# A minibinder against a red algal NifU C-terminal domain protein

The starting design is a helical minibinder of 65 residues that lays its second and third helices against a mostly helical patch of the target, a NIF system FeS cluster assembly NifU C-terminal domain-containing protein from Rhodophyta. Every structure and binding outcome here comes from computation, not experiment.

Target sequence: MQQAPPSTAGGAELVSSSTSPSSVLPLTLANVETVLDELRPYLMADGGNVSVAEIDGATVRLALEGACGSCPSSMMTMKMGIERRLLEAIPEIEEVCQVEPAGPPLTPEGVEGVLNEVRPFLNVAGGGIELVKMTPDSALPVVRLKMQGTGAAINSVKIEITQRLKRNFPKISQVVFE

Starting binder: QSKKEAKKFLKSKTFKKLVKLTKKYAKKDKDFAIRFFQGFIAEKFPNPELRKEVMKEYKKLLKKQ

Co-folded model of the target and the binder:
Amino acid sequence: MQQAPPSTAGGAELVSSSTSPSSVLPLTLANVETVLDELRPYLMADGGNVSVAEIDGATVRLALEGACGSCPSSMMTMKMGIERRLLEAIPEIEEVCQVEPAGPPLTPEGVEGVLNEVRPFLNVAGGGIELVKMTPDSALPVVRLKMQGTGAAINSVKIEITQRLKRNFPKISQVVFE
Amino acid sequence: QSKKEAKKFLKSKTFKKLVKLTKKYAKKDKDFAIRFFQGFIAEKFPNPELRKEVMKEYKKLLKKQ
């Protein structure tokens, strides 16, 4: 009933936009990492980096990292460039999301490194601190600590350690003292 | 609370260790070390005038390199 004009199909395909369309990749973690590796030298030159937080169906969630990640326009430009390259290489991707940077992995070794920073002070005050338990794989990660000692000096350590842990491991939801 | 106890503390190994810890820390961590010391002496010296004198001597030693 309706007839389509045949003359509209030619313009876009005459552009040399098919530099490597035959090398499109399925959506896998390995392929996403391969594409990101092409970009990392440029990101690192700008003081940034990228990691894959999660692949959820057709959605790729990225953690973008910068030397001063407080510049929203630089982060937006970086995300747009990464998204463009990912979509070109892996057309199966429907959406690229930025998540808050996870930071270093939340591990017992990483937490102990932060605790060691305050242990000299605790030793002088006759106190101590222990990592009791953590739930790093939870949707709301919790770090449970046990502190020996009481008083204003010990309380100042509780505050400082909470701040340092959240700064070093942004995914931490709560730091709890038993 | 007496001036004698404050003088004894200022000569103690504990006080000297706290001064060394404060000097060891980077510029940003120095504020924490000072807050820790303030909490430590608040329990040891309830008299605010004695705390002020101890704090004065602590800060004086921090300026020495």
């Amino acid at each position: 009933m309706q007839q389509a004009p045949p003359s509209t199909a030619g313009g876009a395909e005459l552009v040399s936009s098919s530099t490597s369309p035959s090398s499109v990749l399925p959506l896998t973690l390995a392929n996403v990492e391969t594409v990101l590796d092409e970009l990392r030298p440029y990101l690192m030159a700008d003081g940034g980096n990228v990691s894959v937080a999660e692949i959820d169906g057709a959605t790729v969630r990225l953690a973008l990292e910068g030397a001063c990640g407080s510049c929203p326009s630089s982060m937006m430009t970086m995300k747009m460039g990464i998204e463009r390259r990912l979509l070109e290489a892996i057309p199966e991707i429907e959406e690229v999301c930025q998540v808050e940077p996870a930071g270093p992995p939340l591990t017992p070794e990483g937490v102990e490194g932060v605790l060691n920073e305050v242990r000299p002070f605790l030793n002088v005050a006759g106190g101590g601190i222990e990592l009791v338990k953590m739930t790093p794989d939870s949707a709301l990660p919790v770090v449970r600590l046990k502190m020996q000692g009481t008083g204003a000096a010990i309380n100042s350590v509780k505050i400082e350690i909470t701040q340092r842990l959240k700064r070093n491991f942004p995914k931490i939801s709560q730091v709890v003292f038993e | 609370q007496s001036k004698k106890e404050a003088k004894k503390f200022l000569k103690s190994k504990t006080f000297k260790k706290l001064v060394k810890l404060t000097k060891k820390y980077a510029k940003k961590d120095k504020d924490f070390a000072i807050r820790f010391f303030q909490g430590f002496i608040a329990e040891k010296f309830p008299n605010p005038e004695l705390r002020k004198e101890v704090m004065k001597e602590y800060k004086k030693l921090l300026k020495k390199q």

From binder helix 2, Lys17 and Leu18 rest against target Val124, Leu21 covers Pro120 and Phe121, and Tyr25 meets Phe121 while hydrogen bonding to the backbone of Glu117. From helix 3, Phe32, Ala33 and Phe36 also gather around target Phe121, and Phe40 reaches Ala125. Binder Asp29 and Arg35 form salt bridges with target Arg164 and Glu160, respectively.

Residues numbered above 100 belong to the target and all others to the binder. Each mutant is compared with the parent sequence, meaning the best design up to that point.

## Glu5Arg

Glu5Arg is probably a neutral change for predicted binding. Position 5 lies in helix 1, and neither side chain keeps up any contact with the target, which likely explains why reversing the charge matters so little. Tyr25 loses its hydrogen bond to target Glu117 at no evident cost. The parent sequence stays.

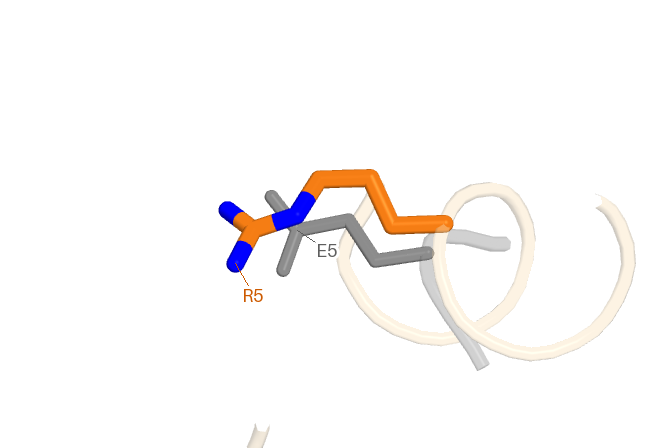
Glu5Arg, with no target residue near enough to draw; close-ups show the old side chain in gray, the new one in orange and target residues in blue. Throughout, dashed lines are the polar contacts of just the one model drawn; the text goes by what most predictions agree on, which may be fewer bonds.

## Ala33Ser/Phe40Leu

The predicted grip of the Ala33Ser/Phe40Leu mutant loosens. Ser33 still touches target Phe121, while Leu40 contacts Ala153 instead of Ala125, which Phe36 picks up. A hydroxyl beside a nonpolar ring could be responsible, as could the smaller side chain at 40. Neither substitution is kept.

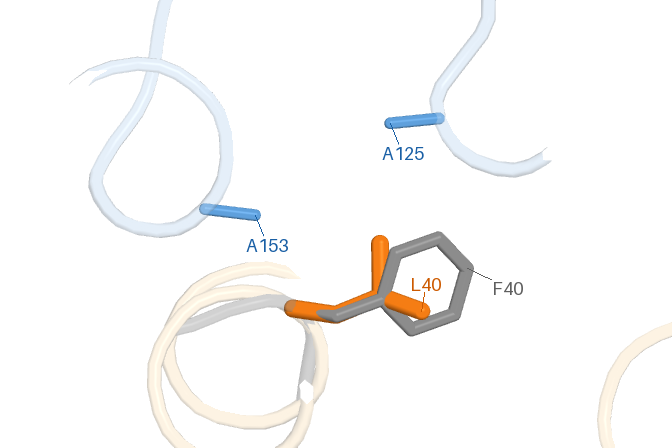
Phe40Leu near target Ala125 and Ala153, with the old binder laid onto the new pose.

## Phe32Leu/Phe40Trp

Phe32Leu/Phe40Trp is flagged for a large predicted loss of affinity. The mutant cannot be placed reliably on the target, so its contacts are unknown. In the parent sequence, Phe32 spans target Val118, Phe121, Val157 and Glu160. Leucine may underfill that space, or tryptophan may crowd the surface at Ala125. The pair is dropped.

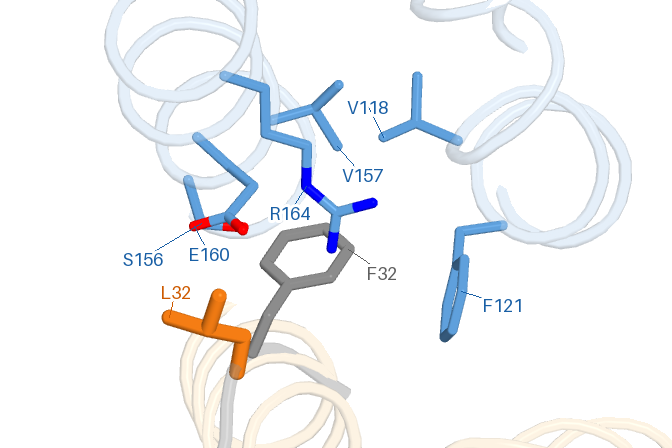
Phe32Leu laid onto the earlier pose, among target Val118, Phe121, Val157 and Glu160.

## Phe36Gln/Glu53Lys

Phe36Gln/Glu53Lys pushes predicted binding sharply downward, leaving no dependable pose. Phe36 normally lies against target Phe121, Ala153 and Val157, a nonpolar surface that offers little to a glutamine amide. Glu53, in helix 4, is away from the interface, so position 36 is the likelier cause, though it is not tested alone. Both are discarded.

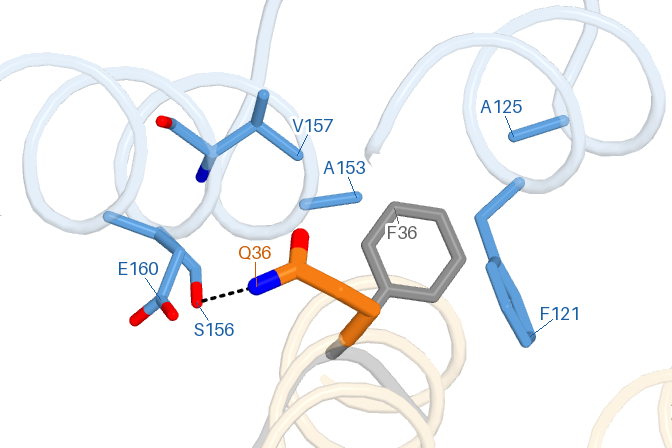
Phe36Gln beside target Phe121, Ala125, Ala153 and Val157.

## Leu18Met

Leu18Met probably makes no difference to modelled binding. Methionine takes over leucine's contact with target Val124, and Phe36 adds one with Ala125. A flexible hydrophobic side chain of similar size seems to do the same job here. The parent sequence retains Leu18.

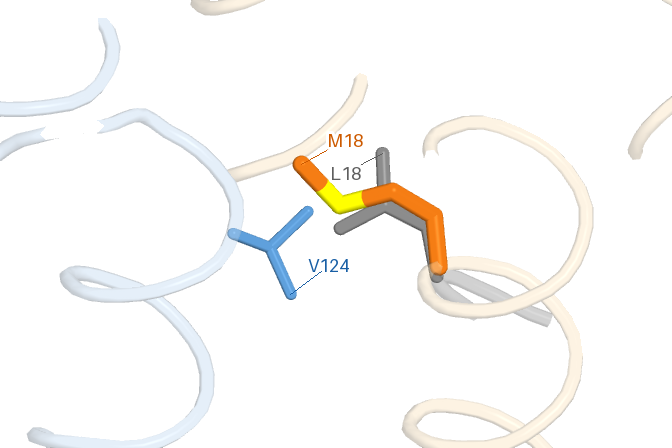
Leu18Met next to target Val124.

## Leu18Val/Phe36Ile

With Leu18Val/Phe36Ile, the computed grip loosens greatly, and the binder's position becomes uncertain. Both new residues are hydrophobic, but they are smaller and β-branched, a shape less comfortable in helices. Valine may fall short of target Val124, and isoleucine may fail to span Phe121, Ala153 and Val157. Neither is carried forward.

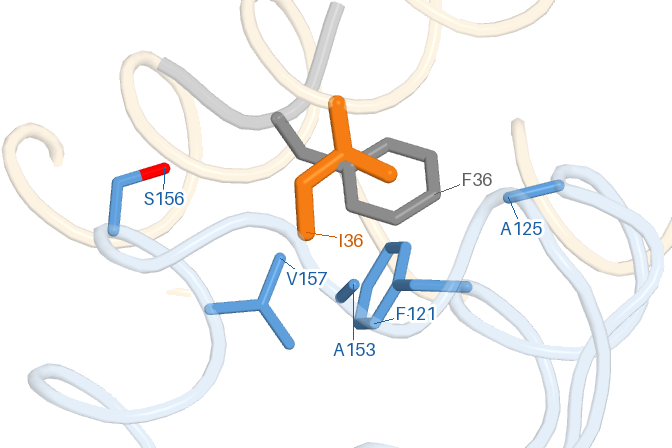
Phe36Ile facing target Phe121, Ala153 and Val157.

## Phe32Lys/Gly39Arg

The flag on Phe32Lys/Gly39Arg is a severe drop in expected affinity. No trustworthy complex emerges. Lysine brings a charge to the ring's site by target Val118, Phe121 and Val157. Gly39 only grazes Ala152 and Ala153, and there may be no room for arginine there. Either could upset the fit, and the parent sequence is unchanged.

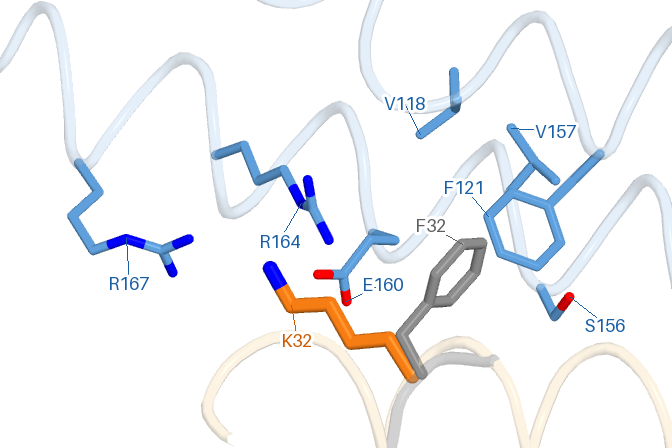
Phe32Lys laid onto the earlier pose, near target Phe121, Val157, Glu160 and Arg164.

## Gln38Lys/Pro46Ser

Gln38Lys/Pro46Ser leaves predicted binding essentially where it was. Position 38 in helix 3 and position 46 in the following loop have no lasting contact with the target before or after, which fits the lack of effect. The substitutions are not kept.

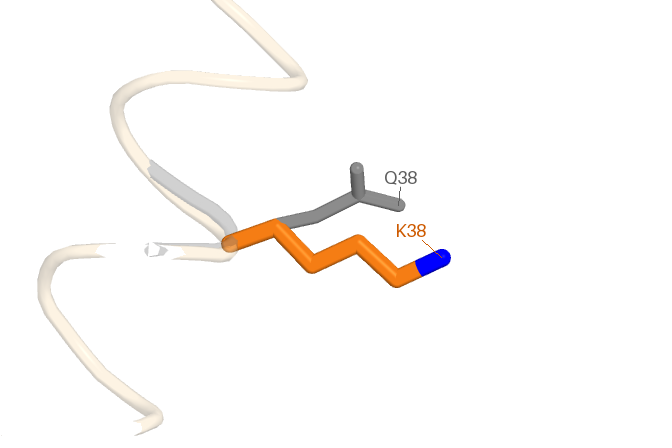
Gln38Lys, with no target residue close enough to be shown.

## Tyr25Glu/Ala33Pro

Tyr25Glu/Ala33Pro is probably a better binder, according to the prediction. Glu25 still lies against target Phe121 and trades the tyrosine's backbone hydrogen bond for a salt bridge with Arg164, which Asp29 gives up. Binder Lys28 now pairs with target Glu117, although it also comes near the like-charged Arg164, and Phe36 reaches Ala125.

Pro33 keeps the contact with Phe121 and sits near the start of helix 3, where proline is readily accommodated. Better charge pairing or a stiffer helix start could each explain the gain. This mutant becomes the parent sequence.

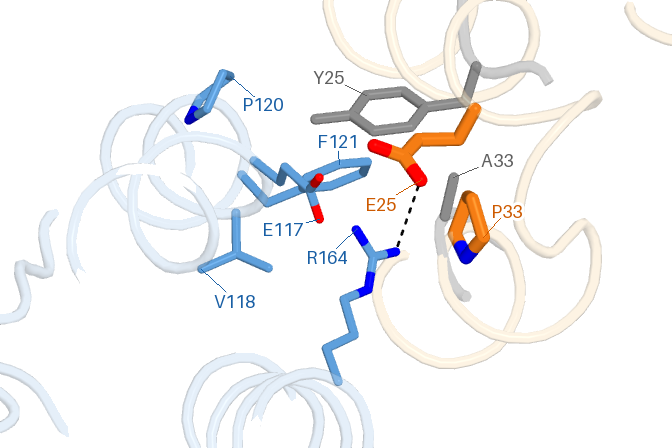
Tyr25Glu and Ala33Pro with target Glu117, Phe121 and Arg164.

## Lys17Glu/Phe32Gln

The modelled hold of Lys17Glu/Phe32Gln weakens drastically, and no clear binding mode remains. Glutamine puts a polar amide where the ring met target Phe121, Val157 and Glu160. Glutamate at 17 reverses a charge and shortens the side chain lying against Val124. Losing the ring is a plausible cause, but the effects cannot be separated. Both are dropped.

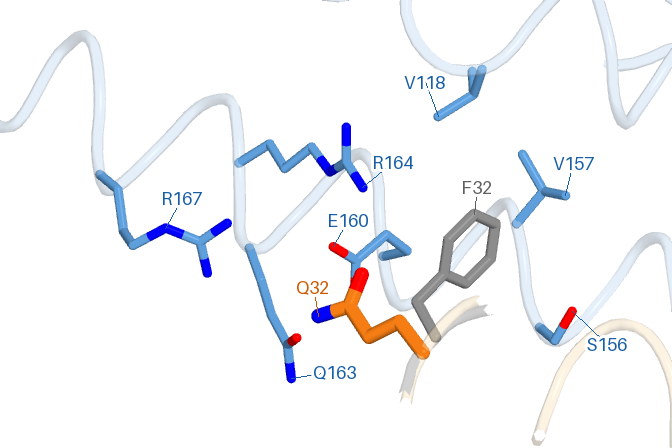
Phe32Gln laid onto the earlier pose, near target Val118, Val157, Glu160 and Arg164.

## Phe40Tyr

Phe40Tyr registers as a likely neutral change in computed affinity. Tyrosine covers target Val124 and Ala125 just as phenylalanine does in the current parent sequence. The ring appears to supply the contact, with the hydroxyl tolerated but adding little. Phe40 stays.

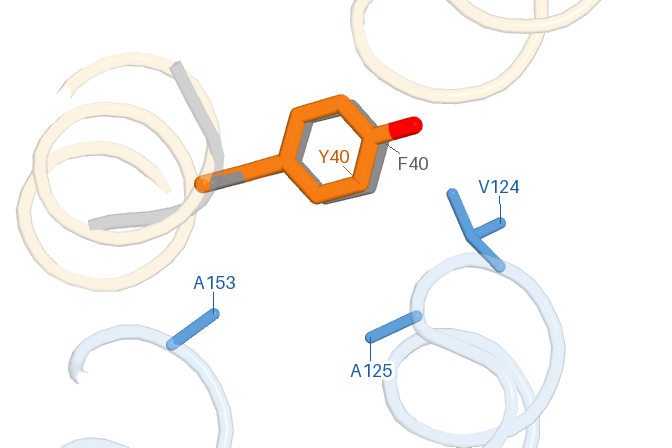
Phe40Tyr beside target Val124, Ala125 and Ala153.

## Glu25Tyr/Pro33Val

Glu25Tyr/Pro33Val moves predicted binding downward. Both positions still touch target Phe121, but the salt bridges from Glu25 to Arg164 and from Lys28 to Glu117 disappear, and Asp29 pairs with Arg164 again. Binder Glu43 also loses a hydrogen bond that it makes to the Ala152 backbone in the parent sequence. This supports the value of the charge network, although valine replacing proline may contribute. Glu25 and Pro33 remain.

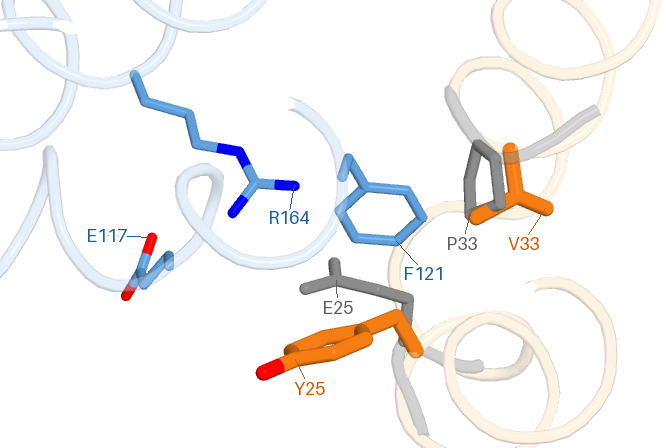
Glu25Tyr and Pro33Val with target Glu117, Phe121 and Arg164.

## Leu21Thr

Leu21Thr is probably a worse binder in the model. Threonine still contacts target Pro120 and Phe121, but being shorter and partly polar, it presumably covers those rings less well. Elsewhere, Phe32 picks up Ser156 and Glu43 loses its hydrogen bond to Ala152. Leu21 is retained.

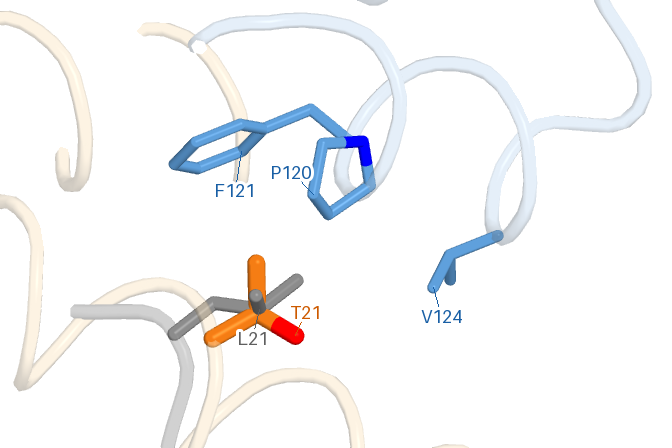
Leu21Thr against target Pro120, Phe121 and Val124.

## Leu21Ile/Phe36Leu

The expected grip of Leu21Ile/Phe36Leu slackens greatly, and its placement on the target is unresolved. Isoleucine changes the branching over target Pro120 and Phe121, while leucine replaces a ring that reaches Phe121, Ala125, Ala153 and Val157. Both are hydrophobic, so shape seems to matter at one or both sites. Neither is adopted.

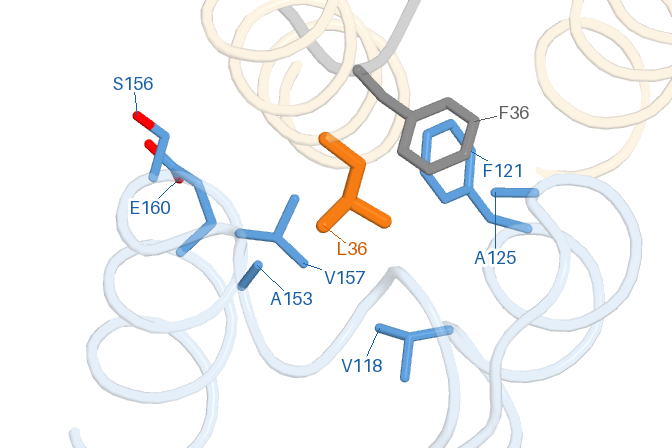
Phe36Leu among target Phe121, Ala125, Ala153 and Val157.

## Leu18Tyr/Leu21Ala

Leu18Tyr/Leu21Ala draws a flag for a steep fall in predicted affinity. Tyr18 keeps target Val124 and extends to Phe121, while Ala21 keeps Phe121 but loses Pro120. Further along, Phe36 gains Leu122, Glu43 gains Gly151 and Phe40 leaves Val124. The new contacts apparently do not make up for the lost leucine packing, or the tyrosine is itself too bulky. The parent sequence stands.

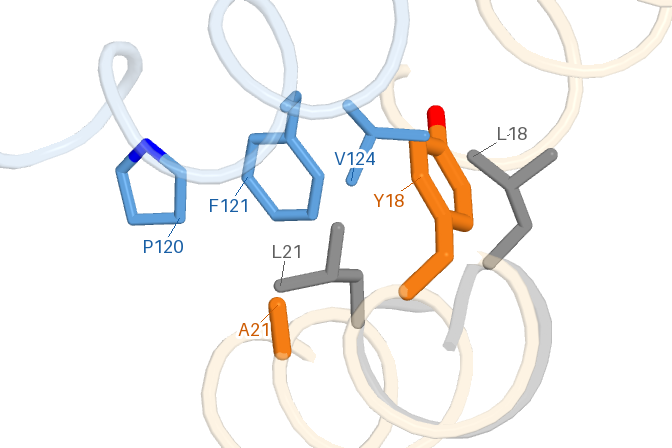
Leu18Tyr and Leu21Ala with target Pro120, Phe121 and Val124.

## Phe32Arg

Phe32Arg sends computed binding far downward, with no credible docked arrangement. Here the loss belongs to position 32 alone. Arginine could in principle pair with target Glu160, but it removes the ring against Phe121 and Val157 and brings positive charge near Arg164. Since every mutant lacking Phe32 fares badly, the site seems to need that ring, and it stays.

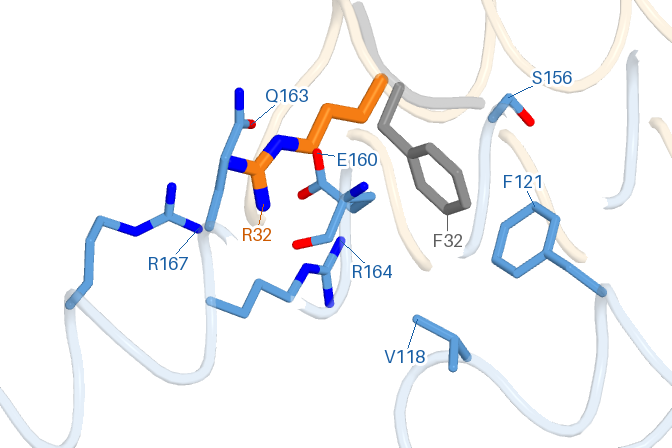
Phe32Arg laid onto the earlier pose, near target Phe121, Glu160, Arg164 and Arg167.

## Thr22Ser

Thr22Ser is predicted to be a better binder. Thr22, in helix 2, has no persistent target contact, whereas serine just brushes Phe121, and Pro33 loses its contact with that ring. These small shifts do not explain the gain, though removing a methyl group might let the helices settle differently. Ser22 joins the parent sequence.

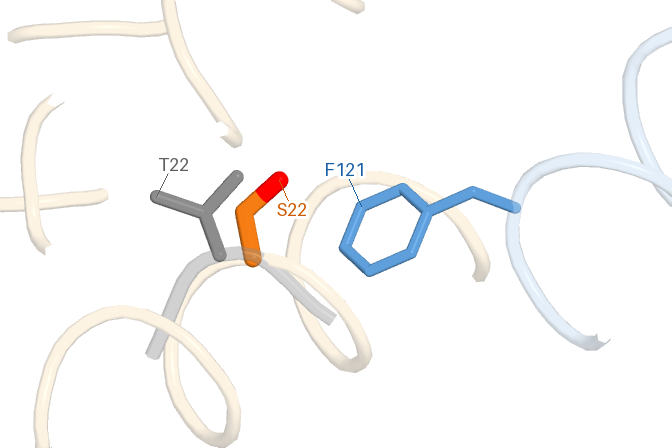
Thr22Ser near target Phe121.

## Lys20Arg/Glu43Asp

The predicted grip of Lys20Arg/Glu43Asp tightens. Position 20 stays clear of the target with either residue. Glu43 hydrogen bonds to the backbone of target Ala152, while the shorter Asp43 nestles against Gly151 and Ala152 and bonds to the backbones of both Ala152 and Ala153. Phe40 also gains Ala153.

Aspartate is well suited to capping the exposed backbone NH groups at the start of a helix, as this target segment appears to be. That makes it the likelier contributor, although it is not tested alone. Both substitutions are kept.

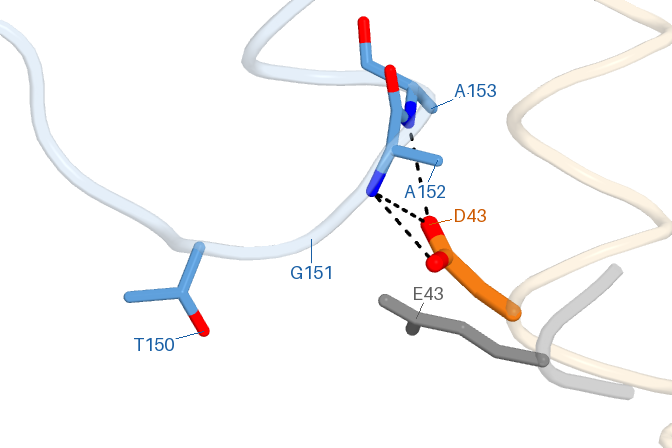
Glu43Asp beside target Thr150, Gly151, Ala152 and Ala153.

## The resulting design

The best design overall carries Lys20Arg/Thr22Ser/Tyr25Glu/Ala33Pro/Glu43Asp. It is predicted to bind far better than the starting design, and its interface is modelled with confidence. Glu25 and Asp29 both pair with target Arg164 in this complex.

Final binder: QSKKEAKKFLKSKTFKKLVRLSKKEAKKDKDFPIRFFQGFIADKFPNPELRKEVMKEYKKLLKKQ

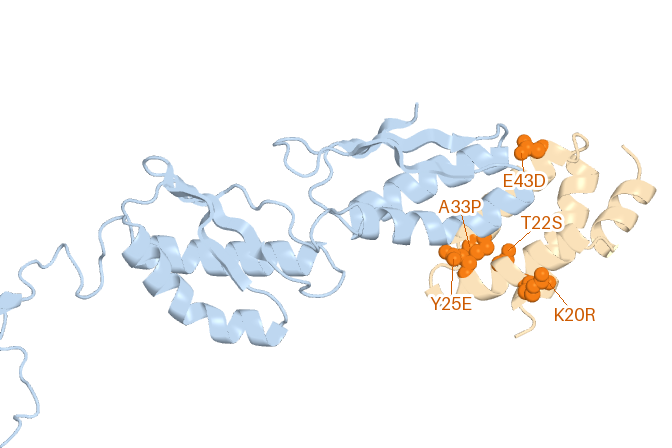
The whole final complex, with the target in pale blue, the binder in pale orange and side chains that differ from the start as orange spheres.

## What the target wants from a binder

The predictions favor a closely fitted hydrophobic core around target Phe121. Binder Phe32 and Leu21 have the most direct support, since a single substitution at either lowers predicted binding. Phe36 also looks important, though it is only ever changed alongside another residue. Leucine or methionine suits position 18 against Val124, and phenylalanine or tyrosine suits position 40 over Val124 and Ala125.

Around that core, the favored design has acidic residues at 25 and 29 facing target Arg164, Lys28 facing Glu117 and Arg35 facing Glu160. Aspartate at 43 meets the backbone of Ala152 and Ala153. Serine is preferred to threonine at 22, while Pro33 and Arg20 come from favorable pairs and have no separate evidence.

The predictions argue against polar or charged residues at 21, 32 and 36, and they suggest caution with even smaller or differently branched hydrophobic ones there. The substitutions tried away from the interface at 5, 38 and 46 bring no predicted benefit.